# Nanobody variants against a DUF4253 domain-containing protein

Target, a DUF4253 domain-containing protein: MEWTAAIADLDAAGFPMLCALTPYGDAVFNQRQMPLLLAELDRLPAACGGEWVAQARELCQVVERGSHLYLWFLGD

Starting nanobody, numbered sequentially along the chain: QVQLVETGGGLVQAGGSLRLSCAASGSTFSSYAMGWFRQAPGKEREFVATISRSRGSTYYADSVKGRFTISRDNGKNMVYLQMHSLKPEDTAIYYCAAAEDFLSDHPAGFDYWGQGTQVTVSS

Computed backbone of the complex, before any changes:
């Protein structure tokens, strides 16, 4: 999983949602959380970036526009 | 890359049962979350069920809860959709789908798709 390694060293003060993720299981976000999650993804350092960020951002936008949709970050 | 092939579709009477299978090949199956979607004529592809890769947690559309069960067999690289109490409105092409890092009850959350299998429920 790209996202688990990429966020391991993030500072919680700047990334409260991403730092609350656990690699032990799945984390679910609803439509209302999408603007905040998008803002965190947009603030990620370039060293944390990669295709997973583009994929996550695109899906956040789909979930935000939809109705009663969810997004999961898949753990192990 | 994973390739997905659905089987088990067919014609069944209302109230009947059917089991769909999805065979995965090409990549490590256990690293994917899996899902089933369906598409009735003239409608958009709609969410049916998903199963995560980790603990096998399952999620269902409200319209199928209590009637459908998704499961997986990582040893055989198979995903299943057991359908009971079928209704004419369940008539659709059923698609198997796979996702790696993210999952959603929207088709955009899935990276790989099968070709689909037809399920027709007669009244």
């Amino acid at each position: 999983m790209e996202w688990t390694a990429a966020i391991a060293d993030l500072d919680a003060a700047g990334f409260p949602m991403l730092c609350a993720l656990t690699p032990y299981g799945d984390a679910v976000f609803n439509q209302r959380q999408m603007p905040l999650l998008l803002a965190e993804l947009d603030r990620l350092p370039a060293a944390c970036g990669g295709e997973w960020v583009a994929q996550a951002r695109e899906l956040c936008q789909v979930v935000e526009r939809g109705s009663h949709l969810y997004l999961w970050f898949l753990g192990d | 890359q994973v390739q997905l092939v659905e089987t088990g579709g067919g014609l069944v009477q209302a109230g009947g049962s059917l089991r769909l299978s999805c065979a995965a090949s090409g990549s490590t199956f256990s690293s994917y979350a899996m899902g089933w979607f369906r598409q009735a004529p003239g409608k958009e592809r709609e969410f049916v069920a998903t199963i995560s890769r980790s603990r096998g947690s399952t999620y269902y559309a409200d319209s199928v809860k209590g009637r459908f069960t998704i499961s997986r067999d990582n040893g055989k690289n198979m995903v299943y959709l057991q359908m009971h109490s079928l209704k004419p409105e369940d008539t659709a092409i059923y698609y198997c789908a796979a996702a790696e890092d993210f999952l959603s009850d929207h088709p955009a959350g899935f990276d790989y798709w099968g070709q689909g299998t037809q399920v027709t429920v007669s009244s």

All structures, and every judgment that a mutation strengthened, weakened or preserved binding, were computed rather than measured.

## p.Asp101Asn, p.Phe102Glu, p.Leu103Phe, p.Asp105Asn

In CDR3, Asp101 lay near the like-charged target Glu2, and Phe102 packed among target Trp3, Trp52, Gln55, Ala56 and Phe73. Leu103 rested on target Trp72 and Leu74, and Asp105 on target Leu69. When binding was assessed, the variant was predicted to bind far more strongly than the starting design, and it became the incumbent.

Asn101 hydrogen-bonded to the side chain of target Glu2, and Asn105 gained a bond to the target His68 backbone. Phe103 kept leucine's contacts, while Glu102 packed on target Trp52, Ala56, Leu71 and Phe73 and bonded to the Ala56 backbone. Relief of charge repulsion plausibly helped, though no mutation was isolated.

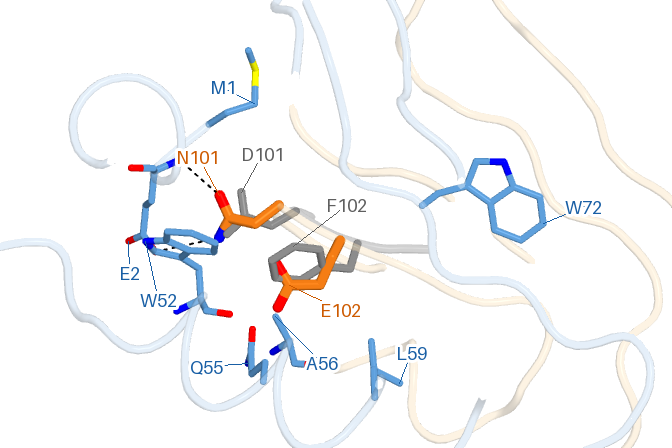
p.Phe102Glu and p.Asp101Asn near target Glu2, Trp52 and Ala56, with old side chains gray, new ones orange and target residues blue. Only one of the repeated predictions is pictured each time, with dashes for its possible hydrogen bonds; the text follows the consensus of the predictions, so the two can differ.

## p.Ser31Asn

Ser31 in CDR1 only grazed target Leu74. In the modelled complex, the variant bound about as favorably as the incumbent, which was retained. Asparagine made the same glancing contact, suggesting a peripheral position, although binder Arg53 gained packing on target Asp76.

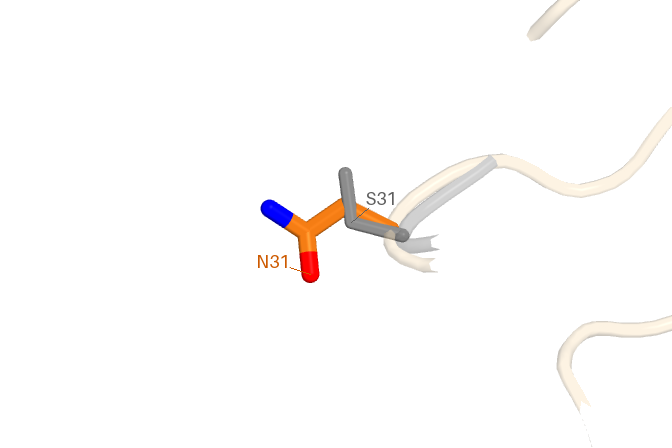
p.Ser31Asn, with no target residue close enough to draw.

## p.Ser54Asn, p.Asn101Pro, p.Ser104Lys

Ser54 in CDR2 brushed target Gly75 and Asp76, Asn101 bonded to target Glu2 and Leu74, and Ser104 to the target Tyr70 backbone. So mutated, the nanobody was expected to bind far more weakly than the incumbent. No reliable pose emerged, but proline lacks both asparagine's side-chain amide and a backbone NH, which may have mattered.

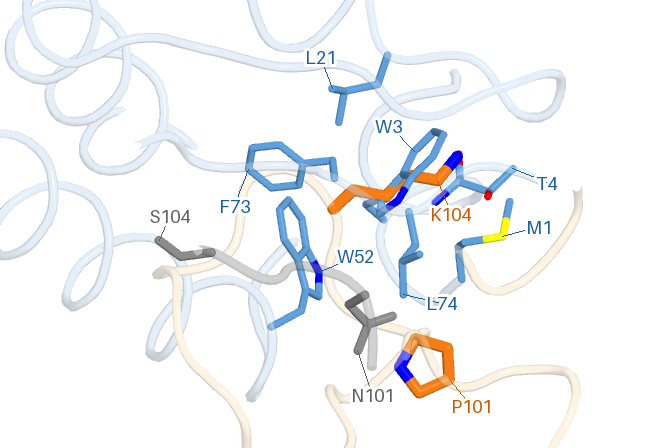
p.Asn101Pro and p.Ser104Lys, overlaid on the incumbent's pose, with target Trp3, Trp52 and Leu74.

## p.Ala33Leu, p.Ser54Val, p.Ser104Asn, p.Ala108Arg

Ala33 packed on target Leu74 and Ala108 on target Val62; Ser54 skimmed the target's C-terminus, and Ser104 bonded to target Tyr70. On assessment, predicted binding fell far below the incumbent's. The pose was uncertain, and enlarging four small residues may have crowded the interface.

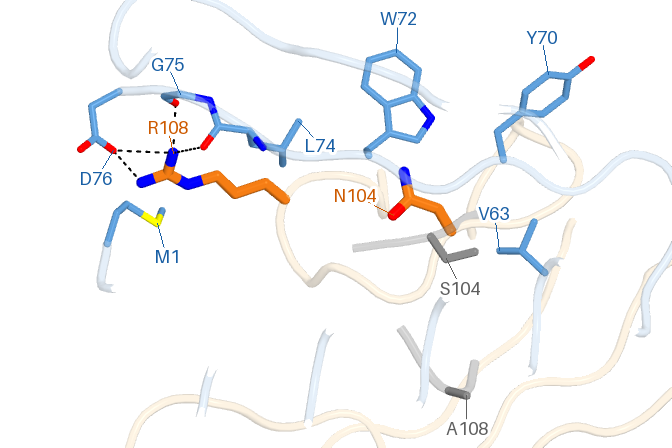
p.Ser104Asn and p.Ala108Arg with target Val63, Tyr70 and Trp72.

## p.Ser52Asp, p.Arg53Tyr, p.Tyr59Phe, p.Ser104Arg

In CDR2, Ser52 hydrogen-bonded to target Asp26, Arg53 contacted target Leu74 and Gly75, and Tyr59 packed on target Trp72. Ser104 held the target Tyr70 backbone. The modelled variant bound far less favorably than the incumbent and could not be placed confidently. Adding an acid and removing an arginine near target Asp26 and Asp76 was a plausible liability.

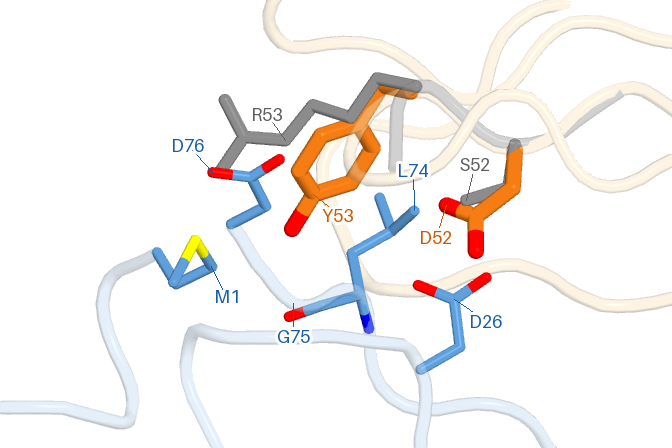
p.Arg53Tyr and p.Ser52Asp, overlaid on the incumbent's pose, with target Asp26, Leu74 and Asp76.

## p.Ser104Ala

This mutation removed the hydroxyl from Ser104, which hydrogen-bonded to the target Tyr70 backbone. With this change, the nanobody was expected to bind more strongly, and it became the incumbent.

Ala104 lightly touched target Leu59, Val63, Tyr70 and Trp72, and binder Glu102 gained packing on target Gln55. In such nonpolar surroundings, serine's hydrogen bond may not have repaid the cost of stripping water from its hydroxyl.

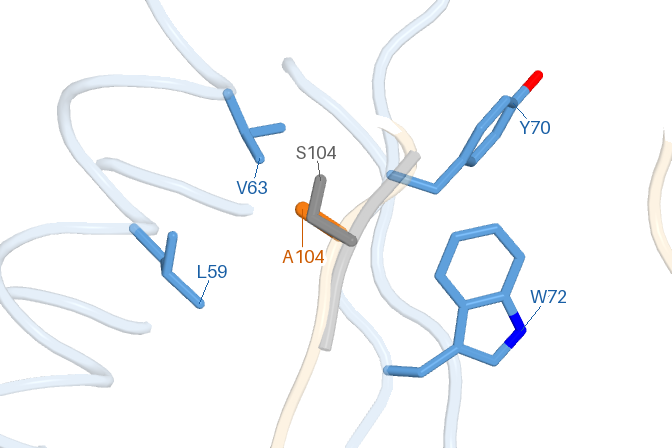
p.Ser104Ala among target Leu59, Val63, Tyr70 and Trp72.

## p.Ala33Pro, p.Ser54Gly, p.Asn101Val, p.Phe103Tyr

Ala33 packed on target Leu74, Phe103 on target Trp72 and Leu74, and Ser54 grazed target Asp76. Asn101 engaged target Glu2, Trp52 and Leu74. The variant was assessed as having far weaker predicted binding than the incumbent.

Pro33 and Tyr103 preserved their contacts, Gly54 made no steady one, and Val101 kept only the backbone bond to target Leu74. Bonds from binder Ser52 to target Asp26 and binder Asp111 to target Gln55 also vanished. The loss of these polar anchors probably contributed.

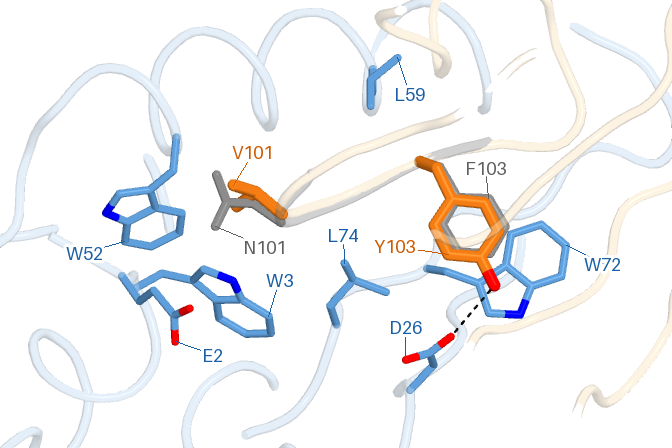
p.Asn101Val and p.Phe103Tyr with target Glu2, Trp52, Trp72 and Leu74.

## p.Arg55Gly, p.Glu102Phe, p.Ala104Ser, p.Ala108Leu

Arg55 packed on and bonded to target Tyr24, Glu102 lay against target Trp52 and Ala56, and the two alanines touched the target helix bearing Leu59, Val62 and Val63. In the modelled complex, binding was far less favorable than the incumbent's, with no dependable pose. Two mutations restored starting residues, including the less favored Ser104, but the loss could not be apportioned.

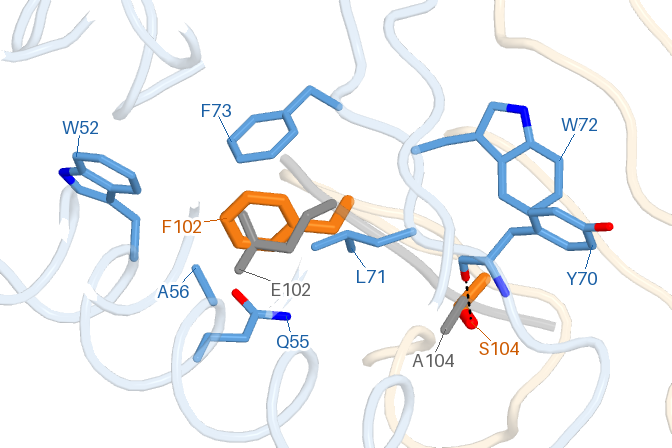
p.Glu102Phe and p.Ala104Ser with target Trp52, Ala56, Tyr70 and Phe73.

## p.Arg53Tyr

Arg53 packed on target Leu74 and Asp76, forming a salt bridge with the latter. With tyrosine here, the nanobody was expected to bind more weakly than the incumbent. Tyr53 packed on target Asp26 and Asp76 and bonded to the Gly75 and Asp76 backbones. These contacts apparently could not replace a positive charge beside the target's acidic C-terminus.

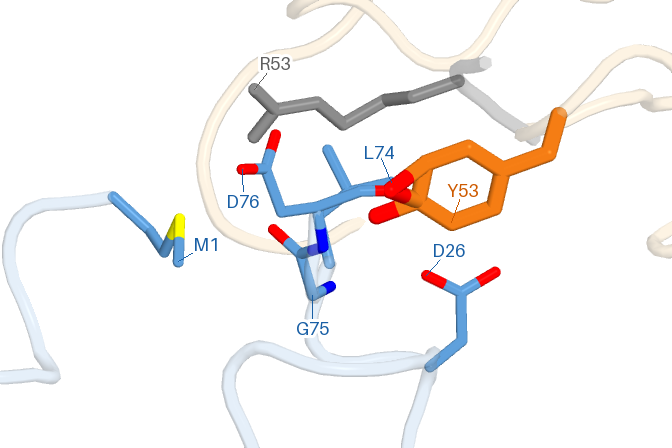
p.Arg53Tyr with target Asp26, Leu74, Gly75 and Asp76.

## p.Ala33Met, p.Arg55Tyr, p.Phe103Met, p.Ala104Met

Ala33, Phe103 and Ala104 lay along the target stretch from Tyr70 to Leu74, while Arg55 held target Tyr24. Assessed against the incumbent, the variant had far weaker predicted binding. Its pose was unresolved; methionine may have been too long for either alanine site.

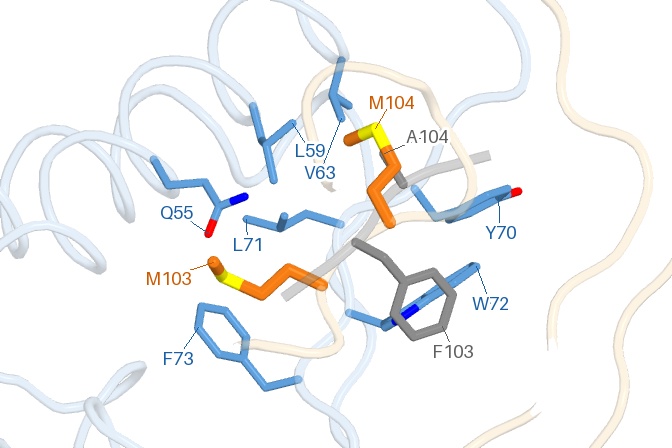
p.Phe103Met and p.Ala104Met with target Leu59, Val63 and Trp72.

## p.Ser52Pro, p.Arg55Ser, p.Ala99Ile

Ser52 bonded to target Asp26 and Arg55 to target Tyr24, while Ala99 in CDR3 just reached target Leu74. The modelled variant bound far less favorably than the incumbent and lacked a trustworthy pose. Proline might have distorted CDR2 just as the loop lost an arginine.

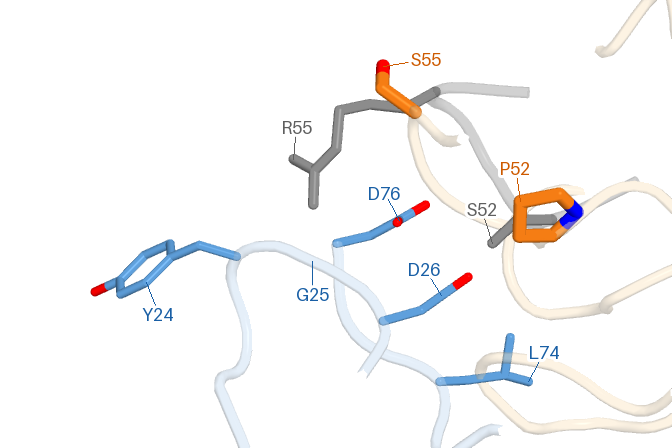
p.Arg55Ser and p.Ser52Pro, overlaid on the incumbent's pose, with target Tyr24, Asp26 and Asp76.

## p.Ala33Trp, p.Tyr59Glu, p.Phe103Tyr

Ala33 packed on target Leu74, Tyr59 on target Tyr70 and Trp72, and Phe103 on target Trp72 and Leu74. Carrying these mutations, the nanobody was expected to bind far more weakly than the incumbent. No convincing pose emerged. Tyr103 had been accommodated before, making tryptophan's bulk or glutamate's charge the likelier trouble.

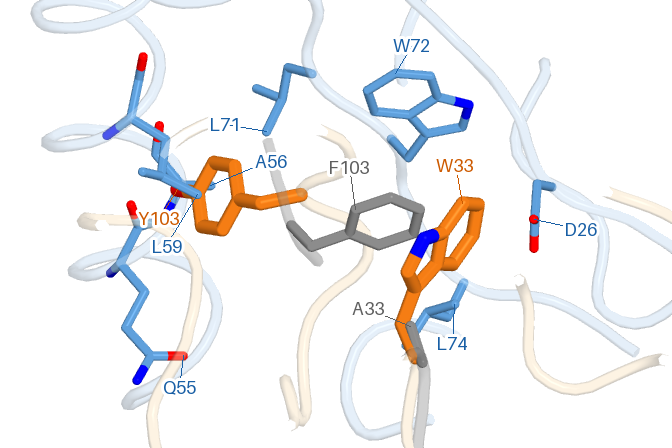
p.Phe103Tyr and p.Ala33Trp, overlaid on the incumbent's pose, with target Leu59, Trp72 and Leu74.

## p.Ser52Lys, p.Ser54Asp, p.Arg55Lys

These CDR2 residues touched target Asp26, Asp76 and Tyr24, respectively. Assessment put the variant's predicted binding far below the incumbent's.

Lys52 formed a salt bridge with target Asp26 and contacted target Leu74 and Gly75, but neither Asp54 nor Lys55 held a steady contact. Binder Asn101 lost its bonds to target Glu2, and binder Tyr59 its packing on target Tyr70. The new salt bridge seemingly could not offset these losses, and target Asp76 may have repelled Asp54.

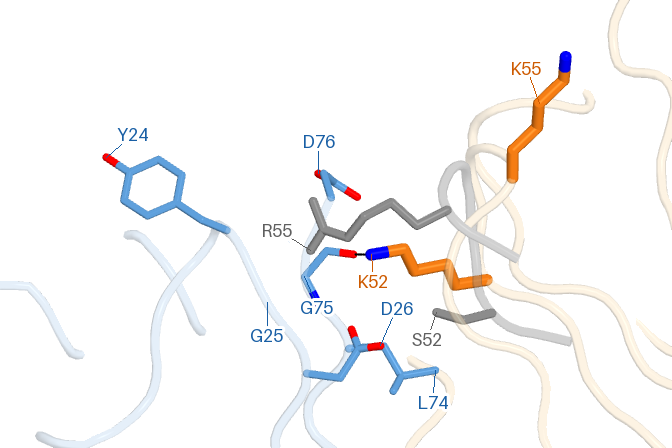
p.Ser52Lys and p.Arg55Lys with target Tyr24, Asp26 and Asp76.

## p.Ala33Val, p.Ser54Arg, p.Phe103Leu

Ala33 packed on target Leu74, Ser54 grazed target Asp76, and Phe103 covered target Trp72 and Leu74. In the modelled complex, this variant bound more favorably than the incumbent and replaced it.

Arg54 formed a salt bridge with target Asp76, while Val33 and the restored Leu103 kept their predecessors' contacts. Binder Phe47 and Thr50 gained packing on target Trp72. Binder Ser52 traded its bond to target Asp26 for packing on target Leu74, and binder Arg53 and Tyr59 each shed some packing. Better charge complementarity and a snugger fit were both plausible, but could not be separated.

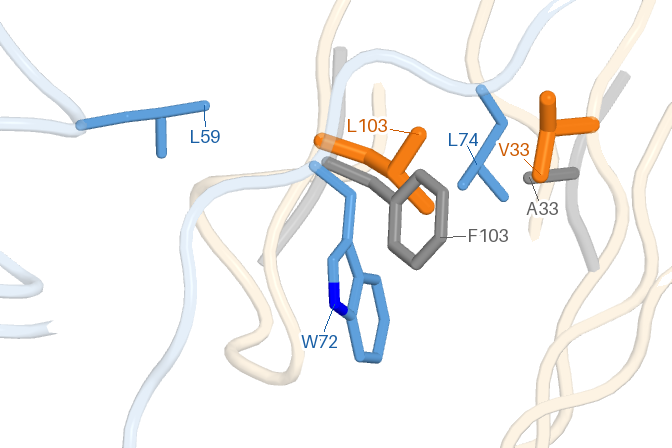
p.Phe103Leu and p.Ala33Val with target Leu59, Trp72 and Leu74.

## p.Ser52Asp, p.Glu102Asp, p.Leu103Val, p.Asn105Phe

Ser52 packed on target Leu74, Glu102 against target Trp52 and Ala56, and Leu103 on target Trp72 and Leu74. Asn105 bonded to the target His68 and Tyr70 backbones. Thus altered, the nanobody was expected to bind far more weakly than the incumbent. The pose was indeterminate, though shortening two packed side chains and removing an amide could each have hurt.

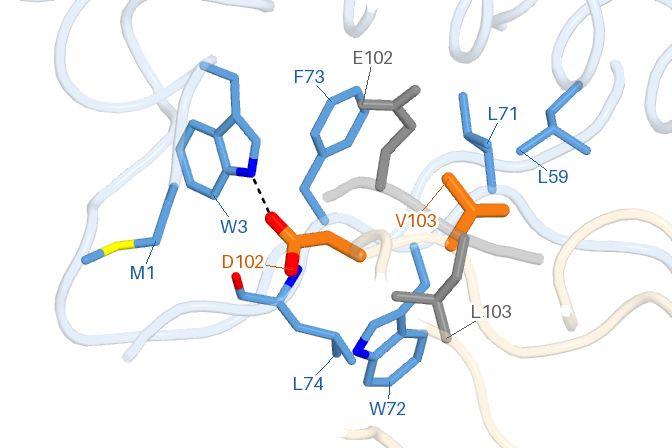
p.Glu102Asp and p.Leu103Val with target Leu71, Trp72, Phe73 and Leu74.

## p.Val33Ser, p.Arg53Leu, p.Ala104Ile

Val33 packed on target Leu74, Arg53 contacted target Met1, Leu74 and Asp76, and Ala104 sat lightly against target Leu59, Val63, Tyr70 and Trp72. When assessed, the variant was predicted to bind far less strongly than the incumbent. It had no settled pose; losing Arg53's charge or overfilling position 104 would fit the earlier results.

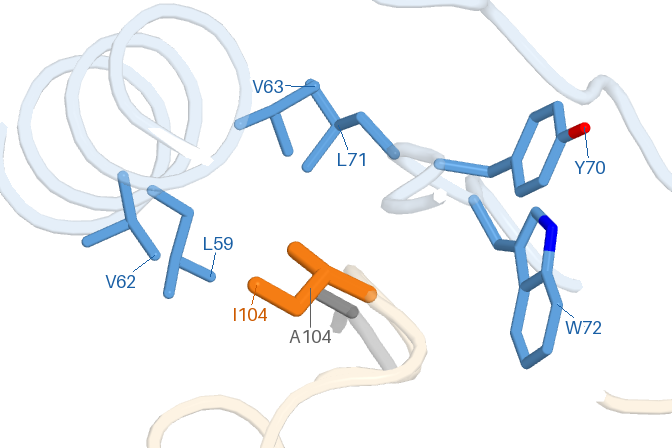
p.Ala104Ile with target Leu59, Val63, Tyr70 and Trp72.

## p.Ala108Pro

Ala108 in CDR3 made only faint contact with target Leu59 and Val62. The modelled variant bound far less favorably than the incumbent and could not be reliably positioned. Such slight contacts did not explain the loss; proline may instead have disturbed the loop's conformation.

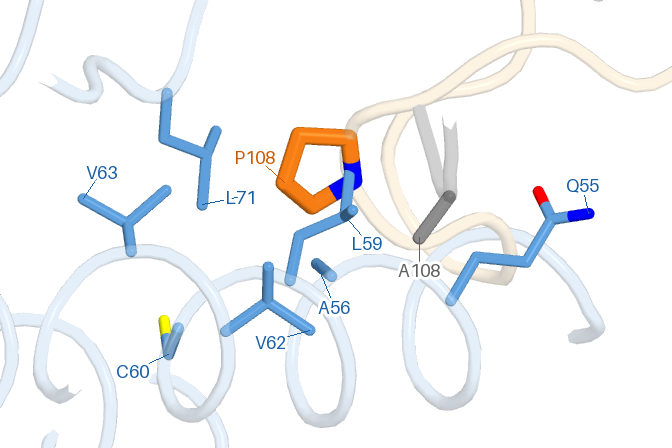
p.Ala108Pro, overlaid on the incumbent's pose, with target Leu59, Val62 and Val63.

## p.Ser52Gln, p.Glu100Lys, p.Asn105Arg

Ser52 packed on target Leu74, Glu100 brushed target Met1, and Asn105 bonded to target His68 and Tyr70. With these mutations, the nanobody was expected to bind far more weakly than the incumbent. The pose was unclear, but adding positive charge at these sites did not appear to be a general remedy.

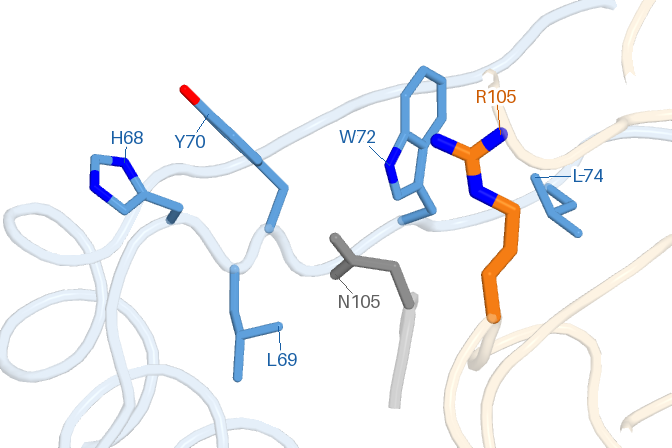
p.Asn105Arg with target His68, Leu69, Tyr70 and Trp72.

## p.Arg55Asn, p.Tyr59Trp, p.Leu103Asp, p.Asn105Ser

Arg55 formed a salt bridge with target Asp26, to which Tyr59 also hydrogen-bonded. Tyr59 and Leu103 packed on target Trp72 and Leu74, and Asn105 held target His68 and Tyr70. On assessment, predicted binding was far weaker than the incumbent's. No credible pose emerged; an aspartate against that hydrophobic pair was one likely cost.

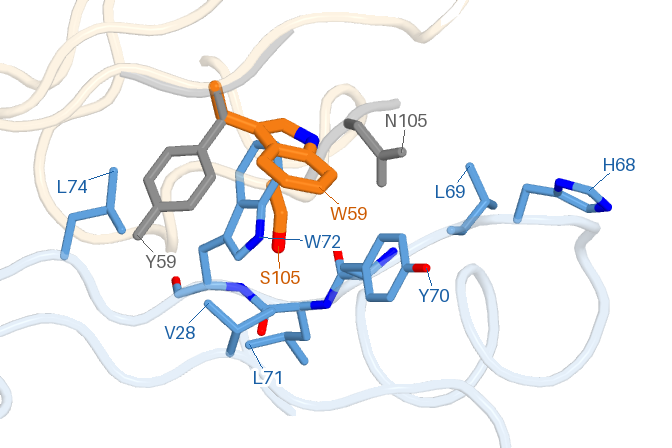
p.Tyr59Trp and p.Asn105Ser, overlaid on the incumbent's pose, with target His68, Tyr70, Trp72 and Leu74.

## What the predictions favored

The best design carried p.Ala33Val, p.Ser54Arg, p.Asp101Asn, p.Phe102Glu, p.Ser104Ala and p.Asp105Asn. It had a confidently modelled interface and was predicted to bind far more strongly than the starting nanobody.

Its sequence: QVQLVETGGGLVQAGGSLRLSCAASGSTFSSYVMGWFRQAPGKEREFVATISRRRGSTYYADSVKGRFTISRDNGKNMVYLQMHSLKPEDTAIYYCAAAENELANHPAGFDYWGQGTQVTVSS

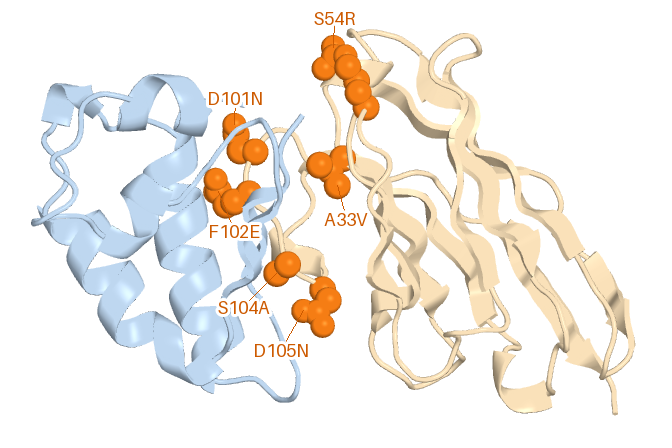
The final complex, with the target pale blue, the binder pale orange and side chains differing from the start as orange spheres.

The predictions favored hydrophobic cover for target Trp72 and Leu74, supplied chiefly by binder Val33, Phe47, Tyr59 and Leu103, whose backbone paired with the target strand. Around target Asp26 and Asp76, they favored binder arginines at 53, 54 and 55, supported by hydrogen bonds from Ser57 and Tyr59.

In CDR3, the favored designs had neutral amides at 101 and 105, bonding to target Glu2 and the His68 and Tyr70 backbones. They had a small nonpolar residue at 104, and Glu102 against target Trp52 and Ala56, although that glutamate's own contribution was never isolated.

Single mutations argued against binder Tyr53 and Pro108, and for alanine over serine at 104. More tentatively, since the evidence came from combinations, the predictions disfavored acidic residues in CDR2, bulky ones at 33, 104 and 108, and the loss of Arg55 or either amide.